The target was the macro domain of polyprotein P1234 from salmon alphavirus subtype 1. The site comprised an exposed strand, a neighbouring helix and the loops around them.

Target sequence: APGYRVLNRNIITAEEEVLVNAANSNGRPGDGVCGALYGAFGDAFPNGAIGAGNAVLVRGLEATIIHAAGADFREVDEETGARQLRAAYRAAATLVTANGITSAAIPLLSTHIFSNGRNRLEQSFSALVEAFDTTECDVTIYCLANNMAARIQQLIDAHA

Starting nanobody (VHH) sequence: EVQLVESGGGLVQAGGSLRLSCAASGFTFSSLVLDWYRQAPGKQRVVVASIFPDGRTRYSNSVKGRFTISRDNAKNTVYLQMNSLKPEDTAVYYCAAGPLIIRVGEIFYWGQGTQVTVSS

Here is the predicted structure of the unmutated complex.
Amino acid sequence: APGYRVLNRNIITAEEEVLVNAANSNGRPGDGVCGALYGAFGDAFPNGAIGAGNAVLVRGLEATIIHAAGADFREVDEETGARQLRAAYRAAATLVTANGITSAAIPLLSTHIFSNGRNRLEQSFSALVEAFDTTECDVTIYCLANNMAARIQQLIDAHA
Amino acid sequence: EVQLVESGGGLVQAGGSLRLSCAASGFTFSSLVLDWYRQAPGKQRVVVASIFPDGRTRYSNSVKGRFTISRDNAKNTVYLQMNSLKPEDTAVYYCAAGPLIIRVGEIFYWGQGTQVTVSS
Repeated sequence: APGYRVLNRNIITAEEEVLVNAANSNGRPGDGVCGALYGAFGDAFPNGAIGAGNAVLVRGLEATIIHAAGADFREVDEETGARQLRAAYRAAATLVTANGITSAAIPLLSTHIFSNGRNRLEQSFSALVEAFDTTECDVTIYCLANNMAARIQQLIDAHA
Repeated sequence: EVQLVESGGGLVQAGGSLRLSCAASGFTFSSLVLDWYRQAPGKQRVVVASIFPDGRTRYSNSVKGRFTISRDNAKNTVYLQMNSLKPEDTAVYYCAAGPLIIRVGEIFYWGQGTQVTVSS
């Protein structure tokens, strides 16, 4: 079973084998995590659509990035968004397993602008662990706020 | 269709060297990322070296400076030169080929593996 931990740190500093991008469905650079990753590792980005609920792995010279397109709750109802969010994490988990990846740096998908103004931290964490519990890939969740990291730590502790 | 056949494994003393070869056949070989993976007893298979279509290379930290991946396009072959071998390098080594962008459900091409055993 994988280990889970949280770091209050910019994901571009991650040393895990793969970095997960909170991607949009069209595969283009965006803001936030996506913007930071593009600025640091632009050759590890796809040139085409990903699709909501899907993921693609791109190998760049300095980083391998899984672009996972979580739900955009501004555009879909809650039921559809929940399925897309779970599917995106499952796609990422499938990619790490297929490629022998044993450590991943992951932001919580659908928790920022795609959240449609709702706190989705627990929803996103639940979908992440549902997908990764069956892998052999250790997960480090990256976030940039102390209160968010503390909350994620509580979720990790409750899952154990 | 890409076919990958590894050779060159064997028993070697610590500090020694070994050169693995992987002969590939198929019709888009030059556009693929070529990899060497290894799987130690009781452990996951992990990547140790990659060579990109443009010739750039990437290595795991555990082998940097000791292993060199290369390819010979005329022979449709990828190589792994392994120097300064240590007992912890003991593993089955696999050659693999796949696209630069990997989607869920895409098929990697894998060789059958070649055993490398490093005795102390």

All structures and binding outcomes described here came from computation, and none was measured. Numbering is sequential along each chain, and target residues are identified as such.

In the starting model, the backbones of CDR3 residues L100 and I102 hydrogen-bonded to the target strand, while binder D35 and R56 formed salt bridges with target R59 and D43, respectively. Each variant was made from, and compared with, the best design so far, termed the baseline.

R103G/F108K changed two CDR3 residues: R103 grazed target V56 and L95, and F108 rested against target N99. Computed binding was essentially unchanged, and the baseline stayed. G103 remained peripheral, while K108 kept the contact with target N99 but lay near the like-charged target R59. Binder framework residues Y37, Q44 and R45 gained hydrogen bonds without net benefit.

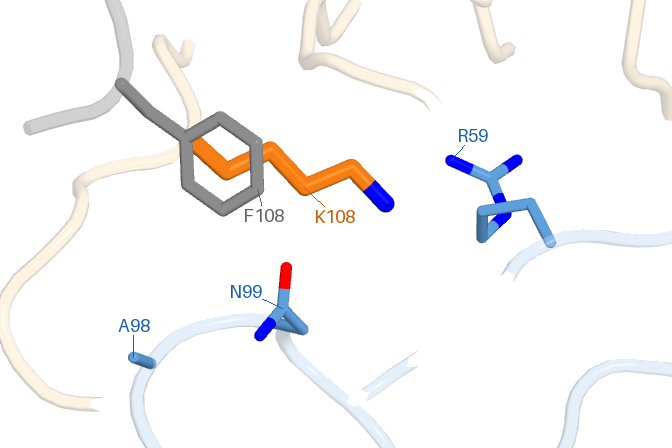
F108K beside target R59, A98 and N99, with the old side chain gray, the new one orange and target residues blue. These views use one predicted model apiece and draw its polar contacts as dashes; some don't hold up in repeat predictions, and the text doesn't count them.

F52K/I101M replaced a CDR2 ring that lay against target R59 and G60, and a CDR3 side chain that contacted target V58. Predicted binding held level, and neither change was kept. The pose shifted: K52 had no steady partner and binder L100 lost its backbone hydrogen bond, while M101 reached target P46, N47, G48 and V56. These contacts, with a new salt bridge from binder R58 to target D43, may have offset the losses.

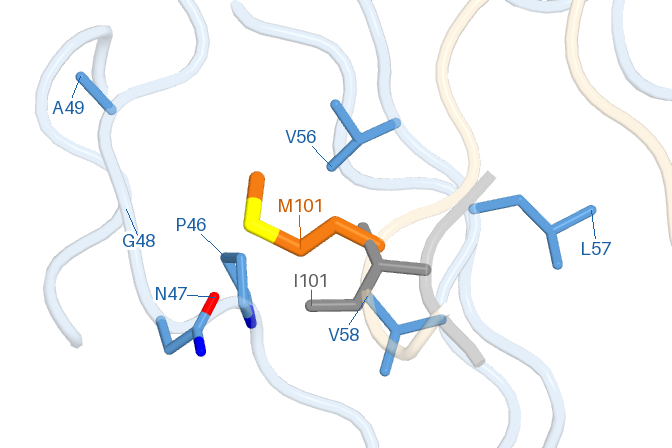
I101M with target P46 to A49 and V56 to V58.

L100F enlarged a CDR3 residue whose backbone bonded to that of target R59. The change made no appreciable difference to computed binding and was dropped. F100 preserved the bond and added packing against target V58 and R59. A main-chain bond can survive a side-chain swap, which probably explained the tolerance.

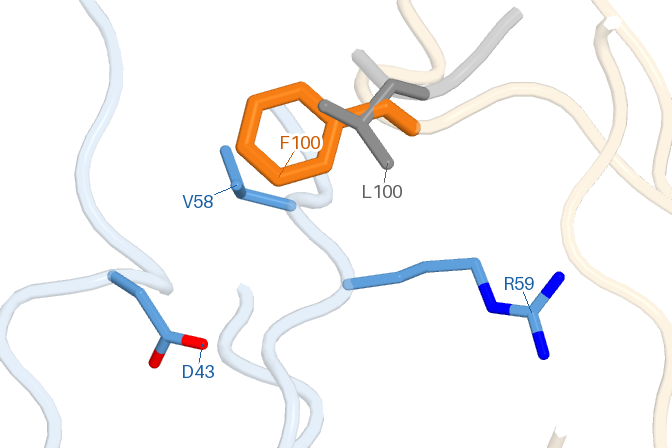
L100F with target D43, V58 and R59.

G98A added a methyl group at a CDR3 position with no lasting target contact. Modelled binding stayed about the same, so the baseline was retained. A98 also lacked a partner, consistent with the flat result, although binder I101 gained contact with target V56.

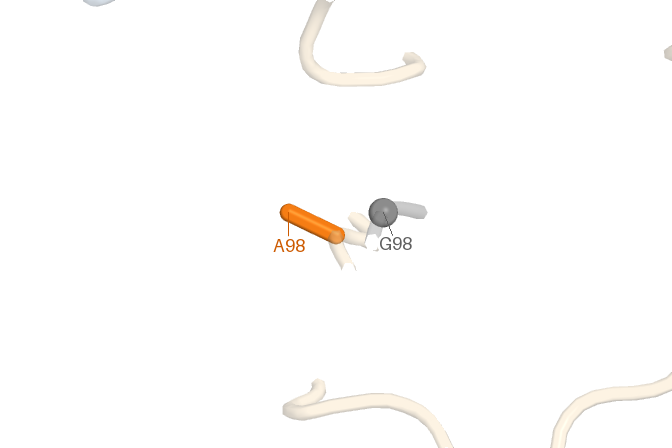
G98A, with no target residue near enough to be drawn.

F52Y/R56I altered CDR2, where F52 contacted target R59 and G60, and R56 paired with target D43 while lying against target L61. The variant was predicted to weaken binding and was rejected. The pose moved, and neither new residue held a steady contact. Loss of the salt bridge was a plausible cause, since isoleucine cannot pair with a carboxylate, but R56I was not tested alone.

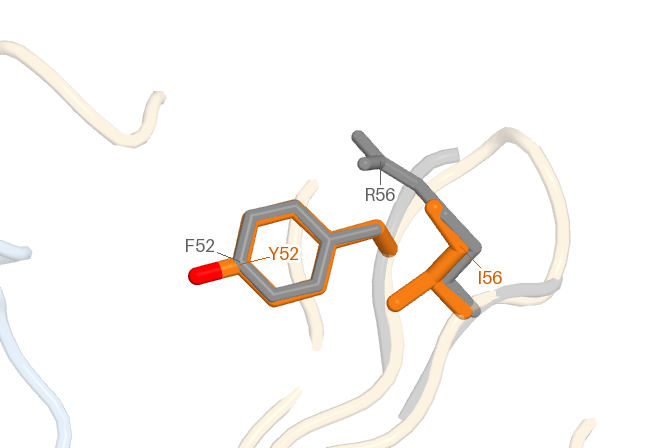
F52Y/R56I, with the old binder overlaid on the new pose and no target residue near enough to be drawn.

In R58F/I101V, the CDR2 arginine had only brushed the target loop around G60 and L61, and I101 had contacted target V58. Computed binding showed little movement, and the baseline stood. F58 settled against target L61 and E62, and V101 kept the isoleucine's partner. The extra aromatic contact brought no evident advantage in this pairing.

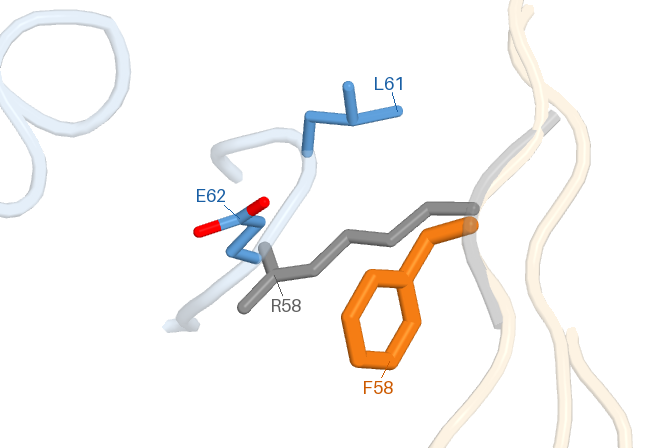
R58F with target L61 and E62, the old binder overlaid on the new pose.

V33W/F52Y enlarged two residues that touched target R59, one in CDR1 and one in CDR2. Computed binding went down sharply, and the variant was discarded. The binder could not be placed reliably, so no new contacts could be assigned. Tryptophan may have been too bulky for the space valine occupied, though the two changes were not separated here.

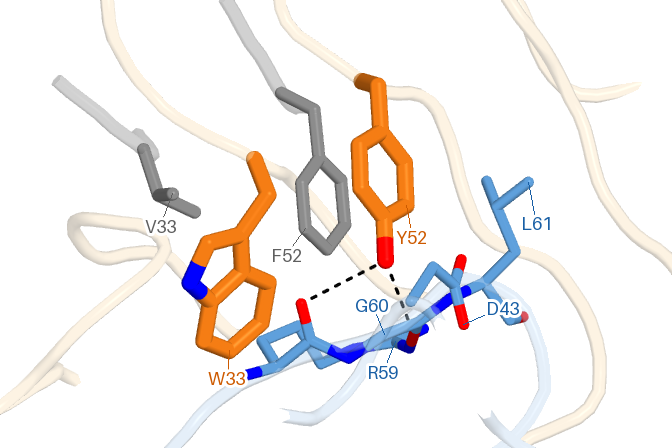
V33W/F52Y with target D43, R59, G60 and L61.

I101V, now made alone, shortened the side chain that met target V58. It left predicted binding much as before and was not adopted. Valine maintained the contact, and binder Y37 gained hydrogen bonds to target R59 and the backbone of target N99. The extra carbon of isoleucine appeared dispensable.

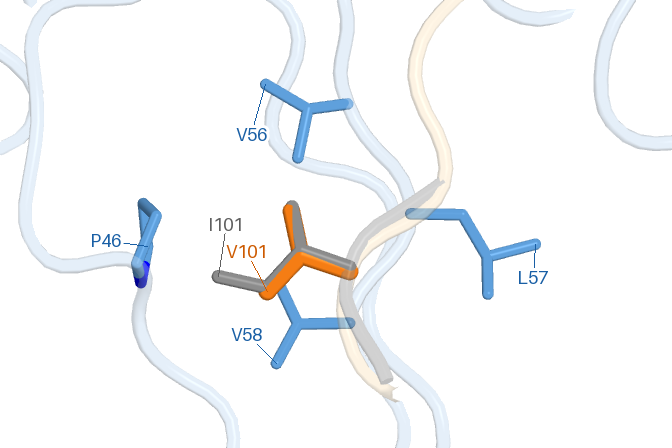
I101V with target P46, V56, L57 and V58.

F108N put a small amide in place of the ring against target N99. Computed binding was again comparable, leaving the baseline in place. N108 only skimmed that residue, while binder Y37 gained contacts with target N99 and G100. The ring therefore seemed unnecessary, perhaps because the framework could cover the same patch.

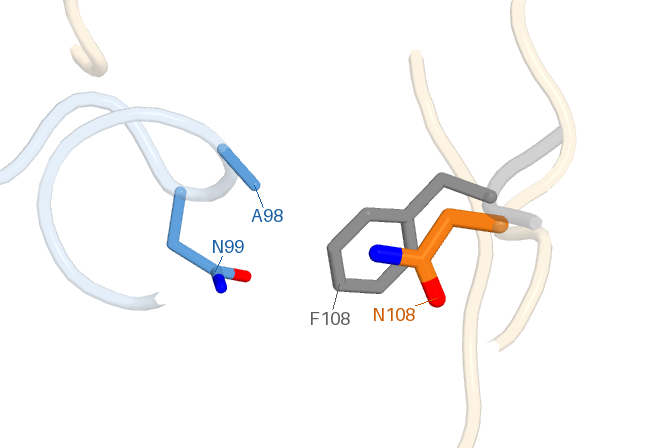
F108N with target A98 and N99.

F52Y/F108K changed the ring contacting target R59 and G60 and the ring contacting target N99. The pair was neutral for predicted binding and was not carried forward. Y52 kept its packing and hydrogen-bonded to the backbone of target G60, while K108 bonded to target N99 but sat near target R59. Tolerance of tyrosine here suggested that R56I and V33W had driven the earlier losses.

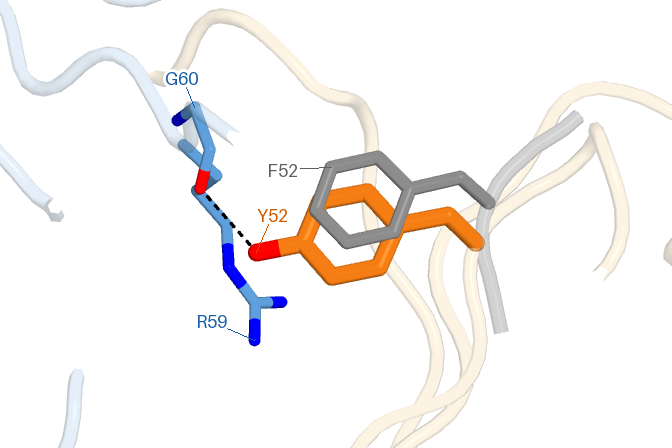
F52Y with target R59 and G60.

F52Q/F108E replaced the same two rings, at target R59 and G60 and at target N99, with an amide and an acid. Computed binding went down, and the variant was set aside. This happened although E108 formed a salt bridge with target R59 and Q52 bonded to the backbone of target G60. The contacts did not readily explain the decline; the cost of stripping water from two polar groups was one possibility.

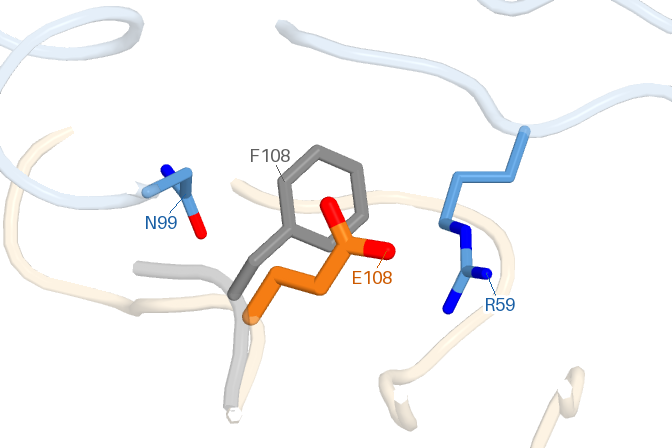
F108E with target R59 and N99, the old binder overlaid on the new pose.

I107Y/F108K changed adjacent CDR3 residues, of which I107 had no stable contact and F108 met target N99. The variant was predicted to strengthen binding and became the baseline. Y107 lay against target A98 in the helix, while K108 again approached target R59. Because F108K had appeared in two neutral variants, the tyrosine's reach to the helix was the likelier contributor, although it was not isolated.

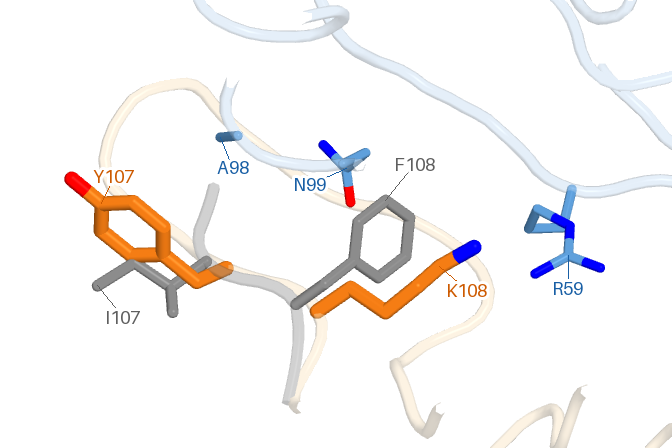
I107Y/F108K with target R59, A98 and N99, the old binder overlaid on the new pose.

T57I replaced a CDR2 threonine that made only glancing contact with target L61. Computed binding went up, and the change joined I107Y/F108K in the baseline. I57 touched target L61 just as lightly, so the contacts did not account for the gain. An effect on the conformation of CDR2 was conceivable.

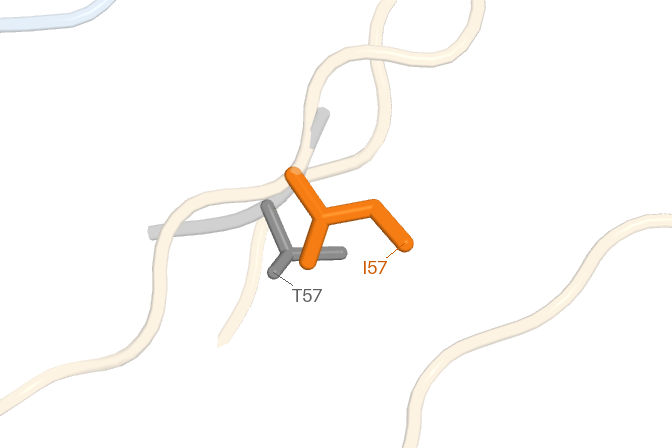
T57I, with no target residue close enough to be shown.

I102T/R103Y altered the CDR3 stretch along the target strand. I102 had a backbone bond to target L57 and contacted target L57 and N99, while R103 lightly touched target V56 and L95. Predicted binding strengthened, and both changes entered the baseline. T102 kept the backbone bond and lay against target L57 and L95, Y103 rested on target V56, and the backbone bond of binder K108 moved from target N99 to target A98. A smaller branched residue beside an aromatic one may have fitted the strand and helix more closely.

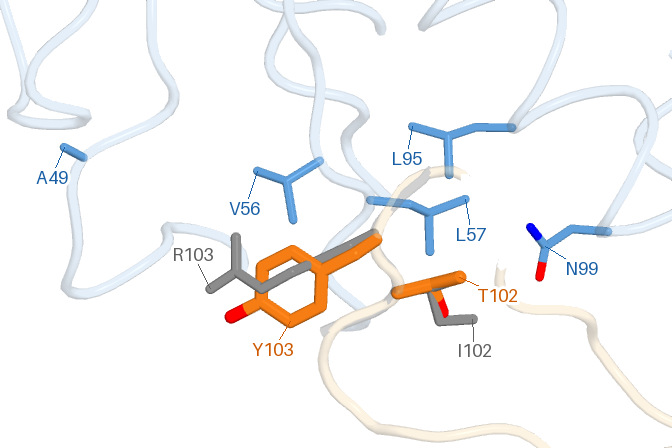
I102T/R103Y with target A49, V56, L57, L95 and N99.

V104K/K108Y replaced a valine seated against target A91 and L95, and a lysine that contacted target A98 and N99 near target R59. Computed binding fell steeply, and the baseline was kept. K104 retained only a marginal contact with target L95, whereas Y108 hydrogen-bonded to target R59 and N99. Since binder position 108 had accepted a ring before, the likelier cause was a long, charged side chain placed on a nonpolar patch of the helix.

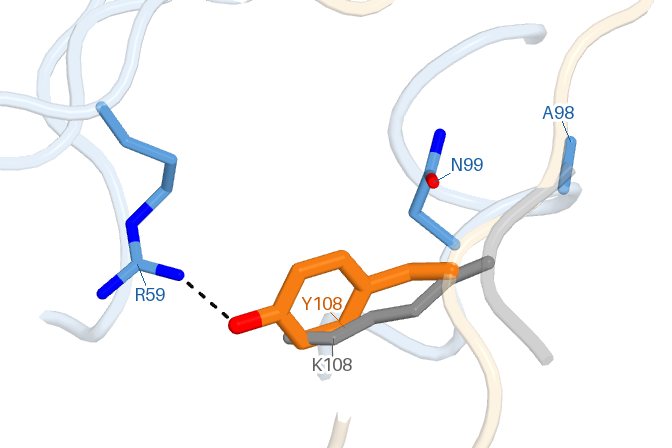
K108Y with target R59, A98 and N99.

T102I/Y107I restored two starting residues, where T102 had contacted target L57 and L95 and Y107 had contacted target A98. The variant was predicted to weaken binding greatly and was rejected. I102 kept the backbone bond and I107 still reached target A98, but binder V33 and F52 lost their packing against target R59, and binder R56 lost its salt bridge. The two CDR3 residues may thus have helped seat the other loops, although their separate roles were unresolved.

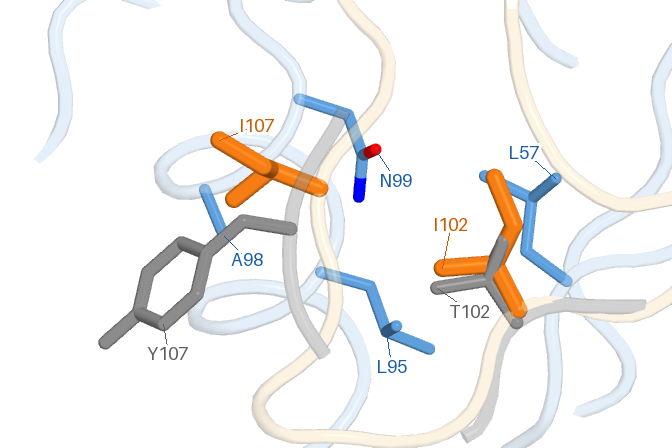
T102I/Y107I with target L57, L95, A98 and N99.

L100Y/Y103R changed the residue whose backbone bonded to target R59 and the ring lying on target V56. Computed binding went down, so neither change was retained. Y100 added packing and a hydrogen bond to the backbone of target D43, and R103 still met target V56. However, the salt bridges from binder D35 to target R59 and from binder R58 to target E62 disappeared. These losses may have outweighed the gains, and either change could have been responsible.

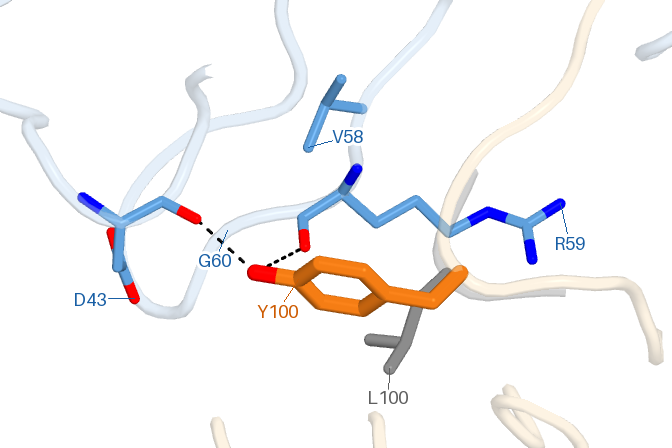
L100Y with target D43, V58, R59 and G60.

The best design overall carried T57I/I102T/R103Y/I107Y/F108K. It was predicted to bind far more strongly than the starting nanobody, with moderate confidence in the modelled interface.

Final sequence: EVQLVESGGGLVQAGGSLRLSCAASGFTFSSLVLDWYRQAPGKQRVVVASIFPDGRIRYSNSVKGRFTISRDNAKNTVYLQMNSLKPEDTAVYYCAAGPLITYVGEYKYWGQGTQVTVSS

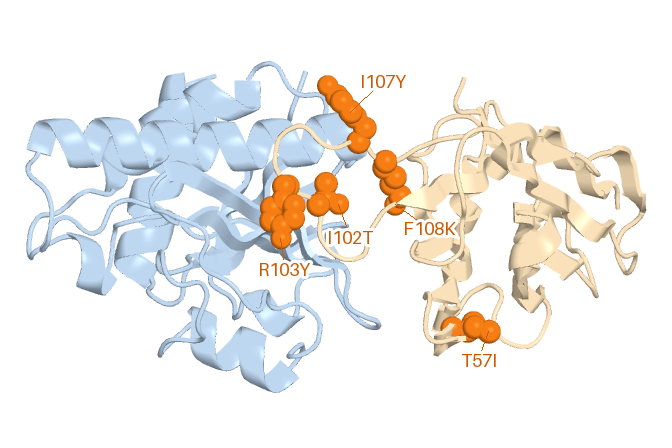
The final complex, with the target pale blue, the binder pale orange and side chains that differ from the start shown as orange spheres.

Taken together, the predictions favored a binder whose CDR3 paired with the target strand, through backbone bonds from positions 100 and 102 to target R59 and L57, while also covering the helix. The favored side chains were isoleucine or valine at 101 against target V58, threonine at 102 together with tyrosine at 103 over target L57, L95 and V56, a compact nonpolar residue at 104 against target A91 and L95, and tyrosine at 107 against target A98. Binder position 108 accepted varied residues, including lysine despite the nearby positive charge, and isoleucine at binder position 57 helped for reasons that remained unclear.

Around target R59, the favored arrangement kept a small binder residue at 33, an acid at 35 and an aromatic ring at 52, with binder R56 and R58 pairing with target D43 and E62. The predictions argued against bulk at binder position 33, charge at 104, removal of the arginine at 56, glutamine at 52 combined with glutamate at 108, and a joint return to isoleucine at 102 and 107, though each of these warnings rested on paired changes. Added hydrogen bonds or salt bridges did not reliably raise computed binding, particularly when existing contacts were lost in exchange.